# Designing a nanobody against NESP55

The target is a *Methylobacterium* protein listed as neuroendocrine-specific Golgi family protein P55 (NESP55), or possibly one domain of it.

Target sequence: MRMFVVTFHKQVSDDTGHERRALQHQVVVPAPSSESAITAGQTLFCEANGLVDWRLRADACDAAEVQEELT

Starting nanobody, numbered sequentially along the chain: QVQLQESGGGLVQAGGSLRLSCAASGTILSNSIMGWYRQAPGKERELVASIGRRGFTNYADSVKGRFTISRDNAKNTVYLQMNSLKPEDTAVYYCAVFQVASPGSTRVRSYWGQGTQVTVSS

Predicted complex (target, then binder):
Amino acid sequence: MRMFVVTFHKQVSDDTGHERRALQHQVVVPAPSSESAITAGQTLFCEANGLVDWRLRADACDAAEVQEELT
Amino acid sequence: QVQLQESGGGLVQAGGSLRLSCAASGTILSNSIMGWYRQAPGKERELVASIGRRGFTNYADSVKGRFTISRDNAKNTVYLQMNSLKPEDTAVYYCAVFQVASPGSTRVRSYWGQGTQVTVSS
Repeated sequence: MRMFVVTFHKQVSDDTGHERRALQHQVVVPAPSSESAITAGQTLFCEANGLVDWRLRADACDAAEVQEELT
Repeated sequence: QVQLQESGGGLVQAGGSLRLSCAASGTILSNSIMGWYRQAPGKERELVASIGRRGFTNYADSVKGRFTISRDNAKNTVYLQMNSLKPEDTAVYYCAVFQVASPGSTRVRSYWGQGTQVTVSS
């Protein structure tokens, strides 16, 4: 089974009007595809933040397949 | 740093039940997922079940309806209740934790237990 890191961002502006992407949350999910990983990650994001909809806290969601890191 | 200890494996007849336990020590991050994997001889390790921080679960199709994953947050312990066991469930079962290596990274650190043998006889 493939594993993915699903990452949630929000576009924010500072007092000078400079825009950046703020990291909101990350979750690790097992999934057969990046599309499945995004769906599972949205559920887990809502779980972690007590939300009914992930869009209440973030603007974008990306999935990246994991390369195992040696410990 | 995370350490995992499995218990509860053994020999059981087909149709029987076993309950596996995985006690975790160390720091479990909020971005992590915990679960059970299994590996039969000559096969690749596969996901059996996973559980999120609030108890959302995911199961392999081959075990749905027969296996139940749960967790006890007070004891930092994850369980796998295995019912209606079949010979094809015979494998070494591993507890695992995966968590993001650093904020914003797409790399993970994996932590694995030593494994516990489950053998289902016909």

Every structure here is computed, and every effect comes from comparing predicted interfaces rather than from measurement.

## The target's helix and the M3 patch

As a result of F56L, predicted affinity decreases. In the binder's CDR2, F56 rests against T43, L44 and E47 on the target's helix. Leucine still reaches T43 and L44, but trades the packing on E47 for a backbone hydrogen bond, while binder S110 gains a bond to the backbone of target E69. These bonds apparently do not make up for losing the broad aromatic ring, and the starting design remains the parent.

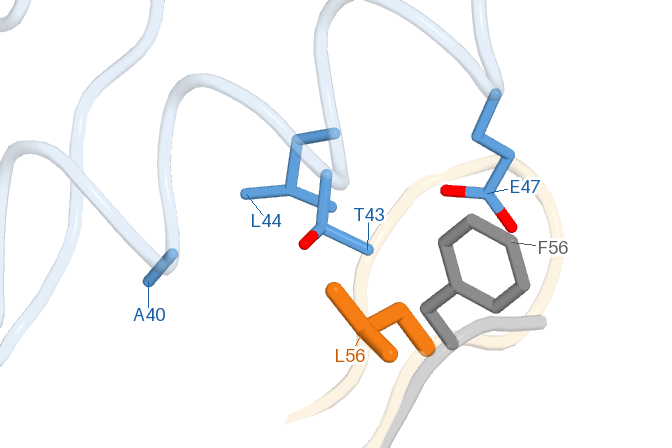
F56L beside A40, T43, L44 and E47, with the old side chain in gray, the new one in orange and target residues in blue. In every panel, a dashed line is a polar contact in that particular model; the text follows the consensus of the predictions, so the two can differ.

G55V likely makes the nanobody a tighter binder than the parent. G55, also in CDR2, only grazes target E47, whereas valine lies against it and forms a hydrogen bond to it through the backbone. CDR1 shifts too: binder N31 and I33 give up contacts with target V28 for new ones with H25, Q26 and V29. The valine side chain plausibly helps settle CDR2 on the helix, and this variant becomes the parent.

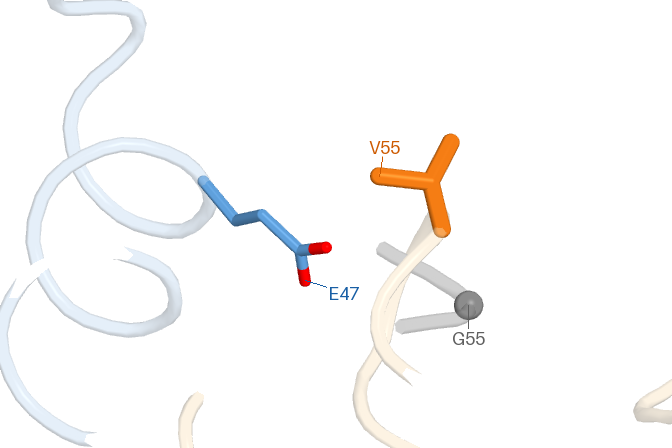
G55V beside target E47, with the old binder laid onto the new pose.

F98W is a predicted gain for binding. In CDR3, F98 touches target M3, V28 and E69, and tryptophan keeps the hydrophobic M3 and V28 while leaving the charged E69. Meanwhile, CDR1 returns to its earlier arrangement, with N31 bonded backbone to backbone with target V28 and I33 resting against it. The benefit could come from that shift as much as from the new ring. W98 is carried forward alongside V55.

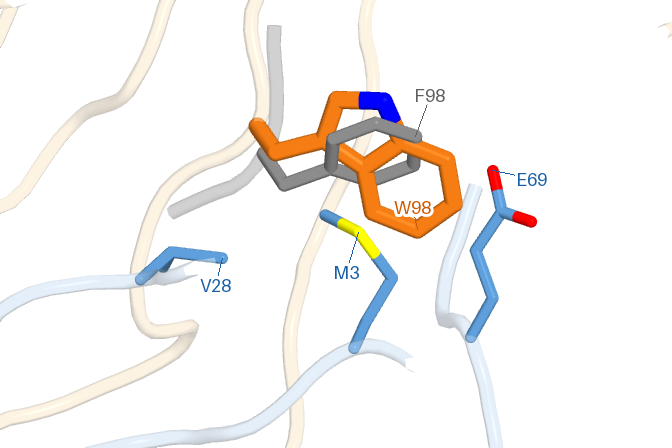
F98W with target M3, V28 and E69.

In the modelled complex, R54Y is an affinity-reducing change. R54 in CDR2 lies along target E47 and shares a backbone hydrogen bond with it. Tyrosine keeps the packing but loses the bond. It also removes a positive charge near an acidic residue, which may add to the cost, so R54 stays.

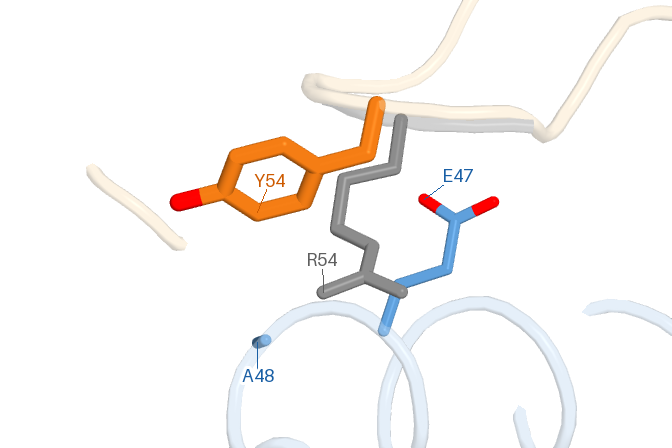
R54Y with target E47 and A48.

With F56N, predicted affinity falls sharply. In the current parent, F56 covers target A40, T43 and L44 and has a backbone hydrogen bond to E47. The asparagine variant cannot be placed reliably on the target, so its contacts are unknown. Taken with F56L, the result suggests that this face of the helix wants a large nonpolar partner, and that a small polar amide is a poor stand-in.

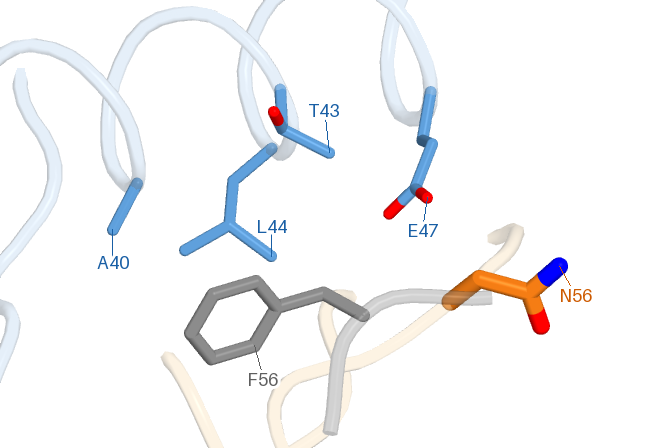
F56N with target A40, T43, L44 and E47.

## Small residues in CDR2 and CDR3

S50A likely leaves the nanobody neither a tighter nor a looser binder than the parent. S50 in CDR2 makes only glancing contact with target P30, and alanine does the same. The serine hydroxyl seems to contribute little, and the parent is unchanged.

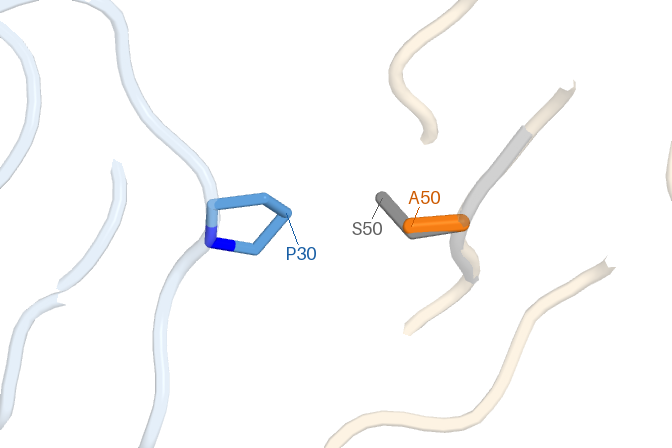
S50A beside target P30.

G104V is a large predicted loss for binding. G104 in CDR3 uses its backbone to hydrogen-bond with target Q26, and with valine there the model finds no convincing way to dock the binder. Glycine permits backbone angles and close approaches that other residues do not, so a branched side chain may distort the loop or crowd the target.

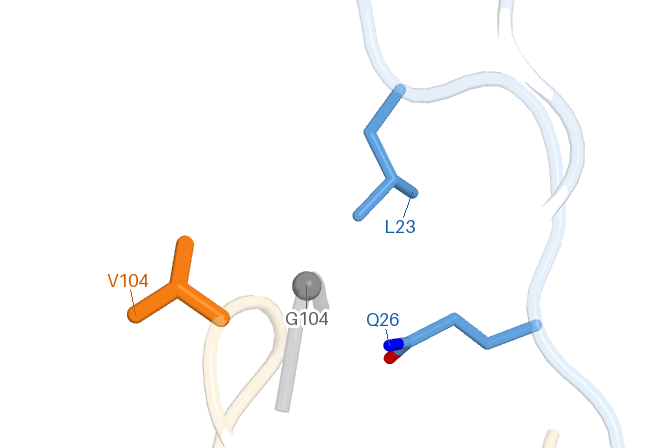
G104V with target L23 and Q26.

For the binder in complex with the target, G52F is predicted to be strongly affinity-reducing. G52 in CDR2 just brushes target L44 and E47, which might look like a gap worth filling. Yet the phenylalanine variant has no dependable binding pose. There may be too little room for a ring between this loop and the helix.

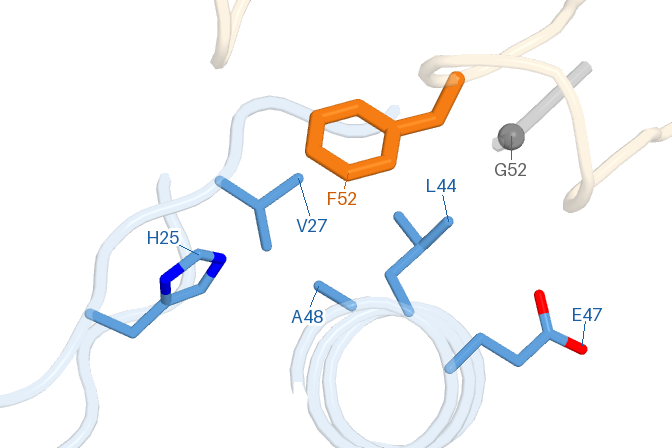
G52F with target H25, V27, L44, E47 and A48.

As a result of S50R, computed affinity drops steeply. The light contact between serine and target P30 gives way to a complex too uncertain to interpret. Since alanine is tolerated here, the likely problem is arginine's length, its charge or both, next to a nonpolar proline. The parent keeps S50.

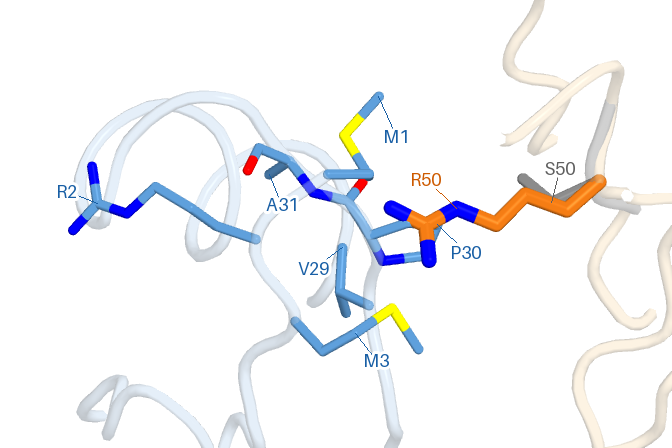
S50R laid onto the earlier design's pose, near target M1, M3, V29 and P30.

## CDR3 and the target's strands

S110N likely makes the nanobody a looser binder than the parent. S110 in CDR3 sits at the fringe of target E69 and L70, and asparagine forms a hydrogen bond to E69. The contacts do not explain the decline, but they do show that an added hydrogen bond need not improve a design. The substitution is dropped.

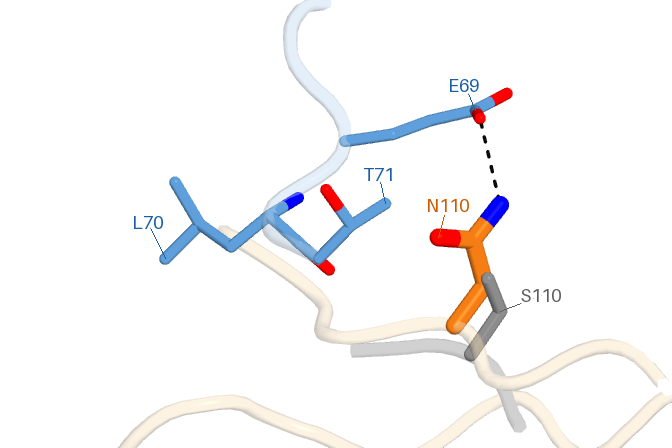
S110N with target E69, L70 and T71.

W98L is a gain for predicted binding. Tryptophan touches target M3 and V28, while leucine touches only M3, and the binder's framework residue W112 gains a hydrogen bond to target E69. Both tryptophan and the smaller leucine come out ahead of the original phenylalanine, so size alone cannot explain this position. It may matter more how each hydrophobic side chain lets its neighbours settle. The L98 variant becomes the parent.

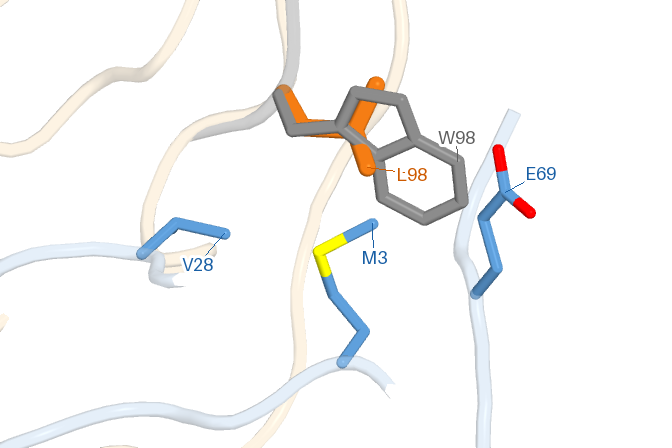
W98L with target M3, V28 and E69.

In the modelled complex, V100I is a strongly affinity-reducing change. V100 in CDR3 nestles against target V5 and Q26. Isoleucine keeps these contacts and also reaches V28, but the bond between binder W112 and target E69 disappears. One reading is that valine already fills the space, and an extra carbon nudges the loop out of place.

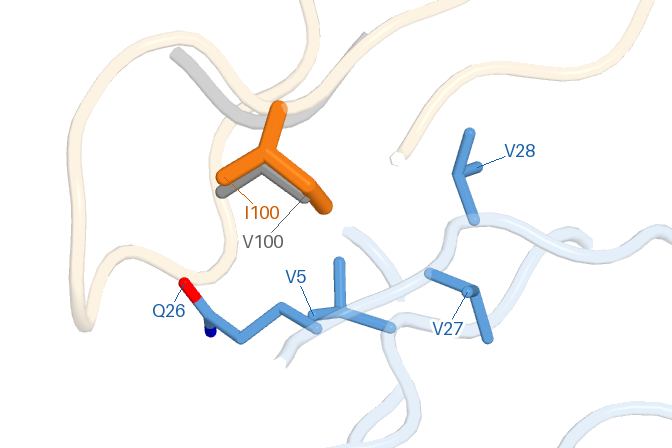
V100I with target V5, Q26, V27 and V28.

When S50A is made in the L98 parent, predicted affinity holds. Alanine again skims target P30 just as serine does. Elsewhere, binder F56 loses touch with target T43, and binder S110 and W112 lose their hydrogen bonds to E69, at no clear cost. That cautions against blaming the V100I result on the W112 bond alone. S50 is retained.

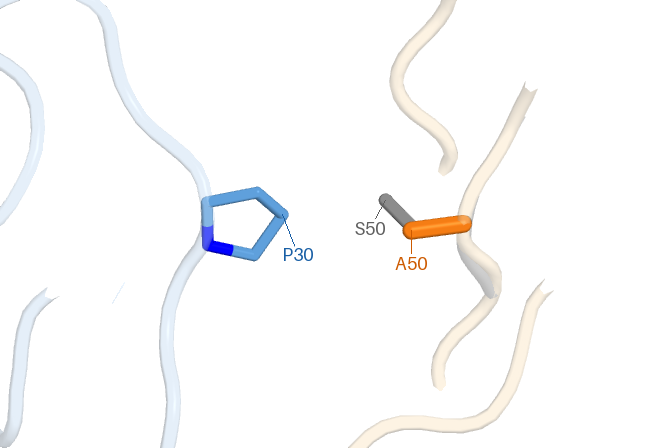
S50A in the L98 parent, beside target P30.

V100T likely makes the nanobody a far looser binder than the parent. Threonine has nearly the shape of valine, but it brings a hydroxyl to where a methyl group helped cover target V5 and Q26. No trustworthy complex emerges. Together with V100I, this points to a site that is selective about both size and polarity.

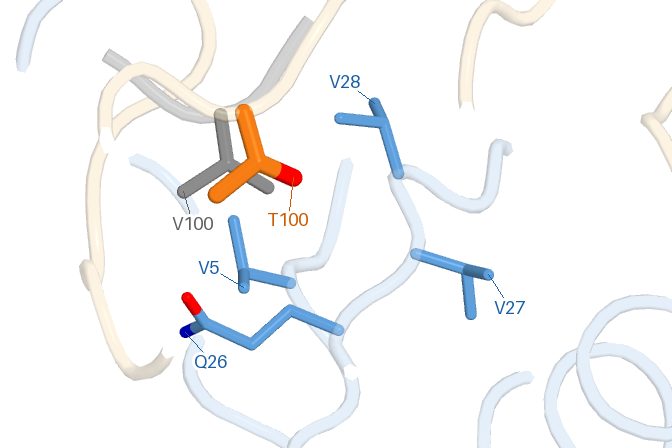
V100T laid onto the earlier design's pose, with target V5, Q26, V27 and V28.

V108I is predicted to be binding-neutral. V108 in CDR3 contacts target V28, V66 and E69, and its backbone pairs with that of L70. Isoleucine keeps only the two valines, and binder W112 again loses its bond to E69. The hydrophobic contact with V28 and V66 therefore appears to be the main job of this position. With no clear gain, the parent keeps V108.

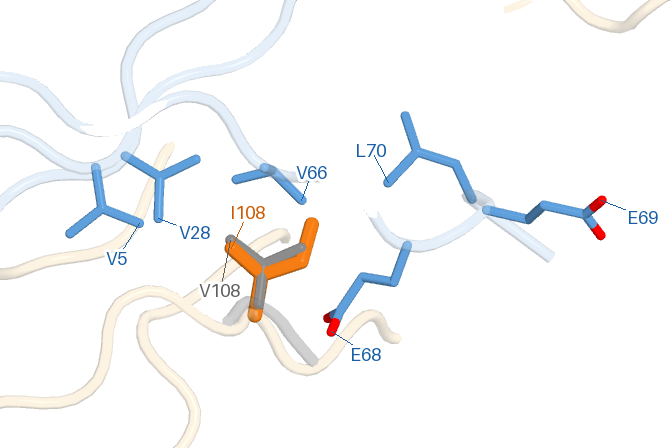
V108I with target V28, V66, E69 and L70.

## Around Q26, E47 and the target's C-terminal strand

For the binder in complex with the target, G104Q is computed to be strongly affinity-reducing. The parent's glycine bonds to target Q26 through its backbone, while the glutamine variant's position on the target is unresolved. A flexible polar side chain thus fares badly just as a branched nonpolar one does, suggesting that the loop needs glycine's compactness or backbone freedom.

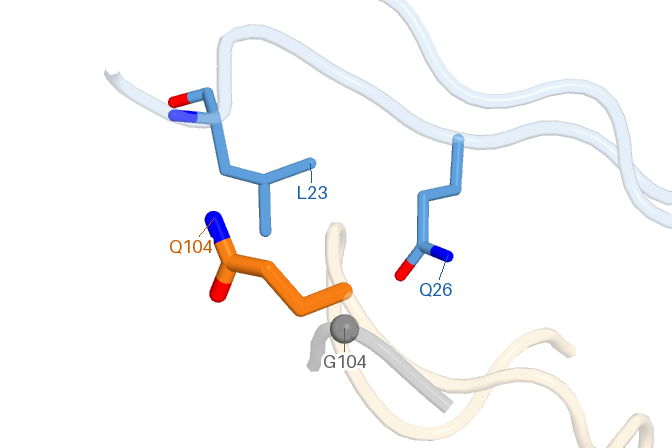
G104Q laid onto the earlier design's pose, with target L23 and Q26.

As a result of G52R, predicted affinity decreases greatly. Glycine's faint contacts are with target L44 and E47, and arginine could in principle pair with that glutamate. Instead, the model cannot settle on a bound arrangement. As with phenylalanine, bulk is the likely obstacle, and a complementary charge does not rescue it.

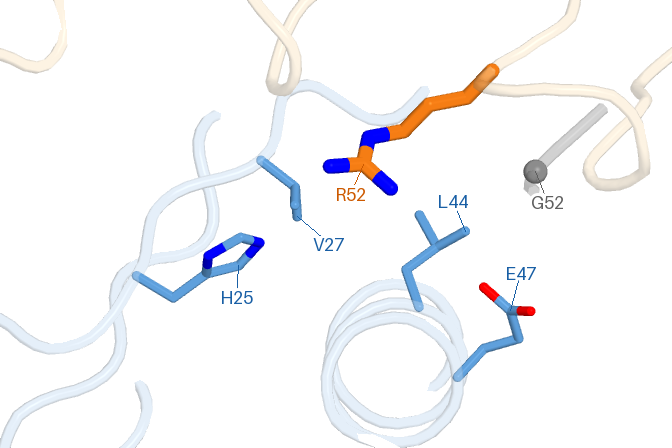
G52R with target H25, V27, L44 and E47.

R107Y likely makes the nanobody a much looser binder than the parent. R107 in CDR3 has only marginal contact with target E68 and L70, yet replacing it with tyrosine leaves no credible pose. Direct contacts do not account for so large an effect. Arginine may offer longer-range attraction to this acidic stretch, or help maintain the loop's shape.

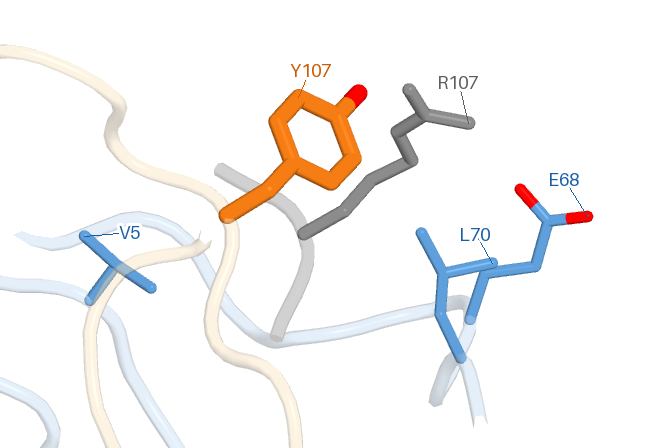
R107Y laid onto the earlier design's pose, with target V5, E68 and L70.

V108G is a large loss for predicted binding. Glycine removes the side chain that meets target V28, V66 and E69, and the resulting complex is too doubtful to assign contacts. Since isoleucine is tolerated, the position seems to need hydrophobic bulk. A more flexible backbone could also make pairing with target L70 harder.

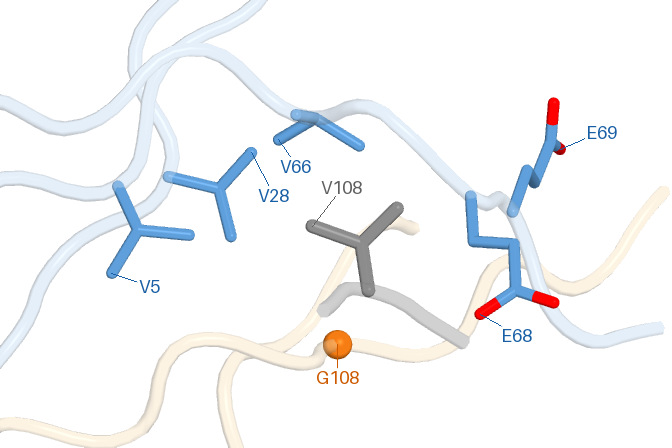
V108G laid onto the earlier design's pose, with target V5, V28, V66, E68 and E69.

## The interface as a whole

The best design overall is G55V+F98L, with position 98 reaching leucine by way of tryptophan. It is predicted to bind far better than the starting nanobody, and its interface is modelled with confidence.

Final sequence: QVQLQESGGGLVQAGGSLRLSCAASGTILSNSIMGWYRQAPGKERELVASIGRRVFTNYADSVKGRFTISRDNAKNTVYLQMNSLKPEDTAVYYCAVLQVASPGSTRVRSYWGQGTQVTVSS

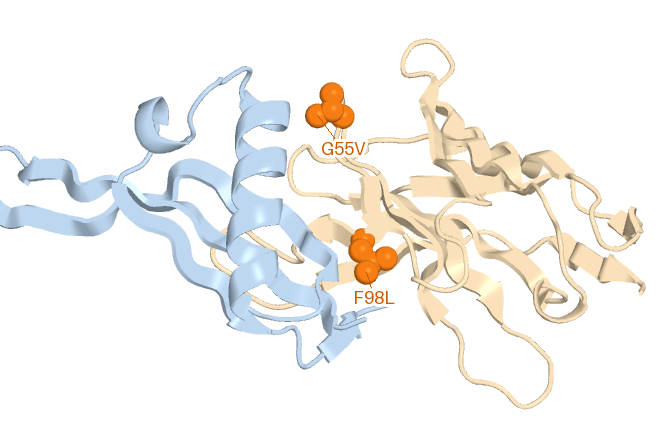
The final complex, with the target in pale blue, the binder in pale orange and the side chains that differ from the start as orange spheres.

On the target's helix, the predictions favor a CDR2 that lays the aromatic F56 over A40, T43 and L44 and gathers R53, R54 and V55 around E47 with backbone hydrogen bonds. Valine is preferred to glycine at 55, and arginine to tyrosine at 54. Nearby, binder N31, I33, L47 and N58 meet the target's V28 to P30 stretch, though none of them was varied.

On the strands, the predictions favor closely fitted aliphatic side chains from CDR3: leucine at 98 against target M3, valine at 100 against V5 and Q26, and valine or isoleucine at 108 against V28 and V66. The backbones of binder G104 and S105 hold target Q26. Target E69 forms a salt bridge with binder R45 and hydrogen bonds with S110 and W112, although those hydrogen bonds can be lost with little predicted effect.

The predictions argue against shrinking F56, making V100 larger or polar, stripping the side chain from V108, or swapping S110 for asparagine. They also warn against treating light contact as spare room. The modelled interface does best with glycine at 52 and 104, a small residue at 50 and arginine kept at 107.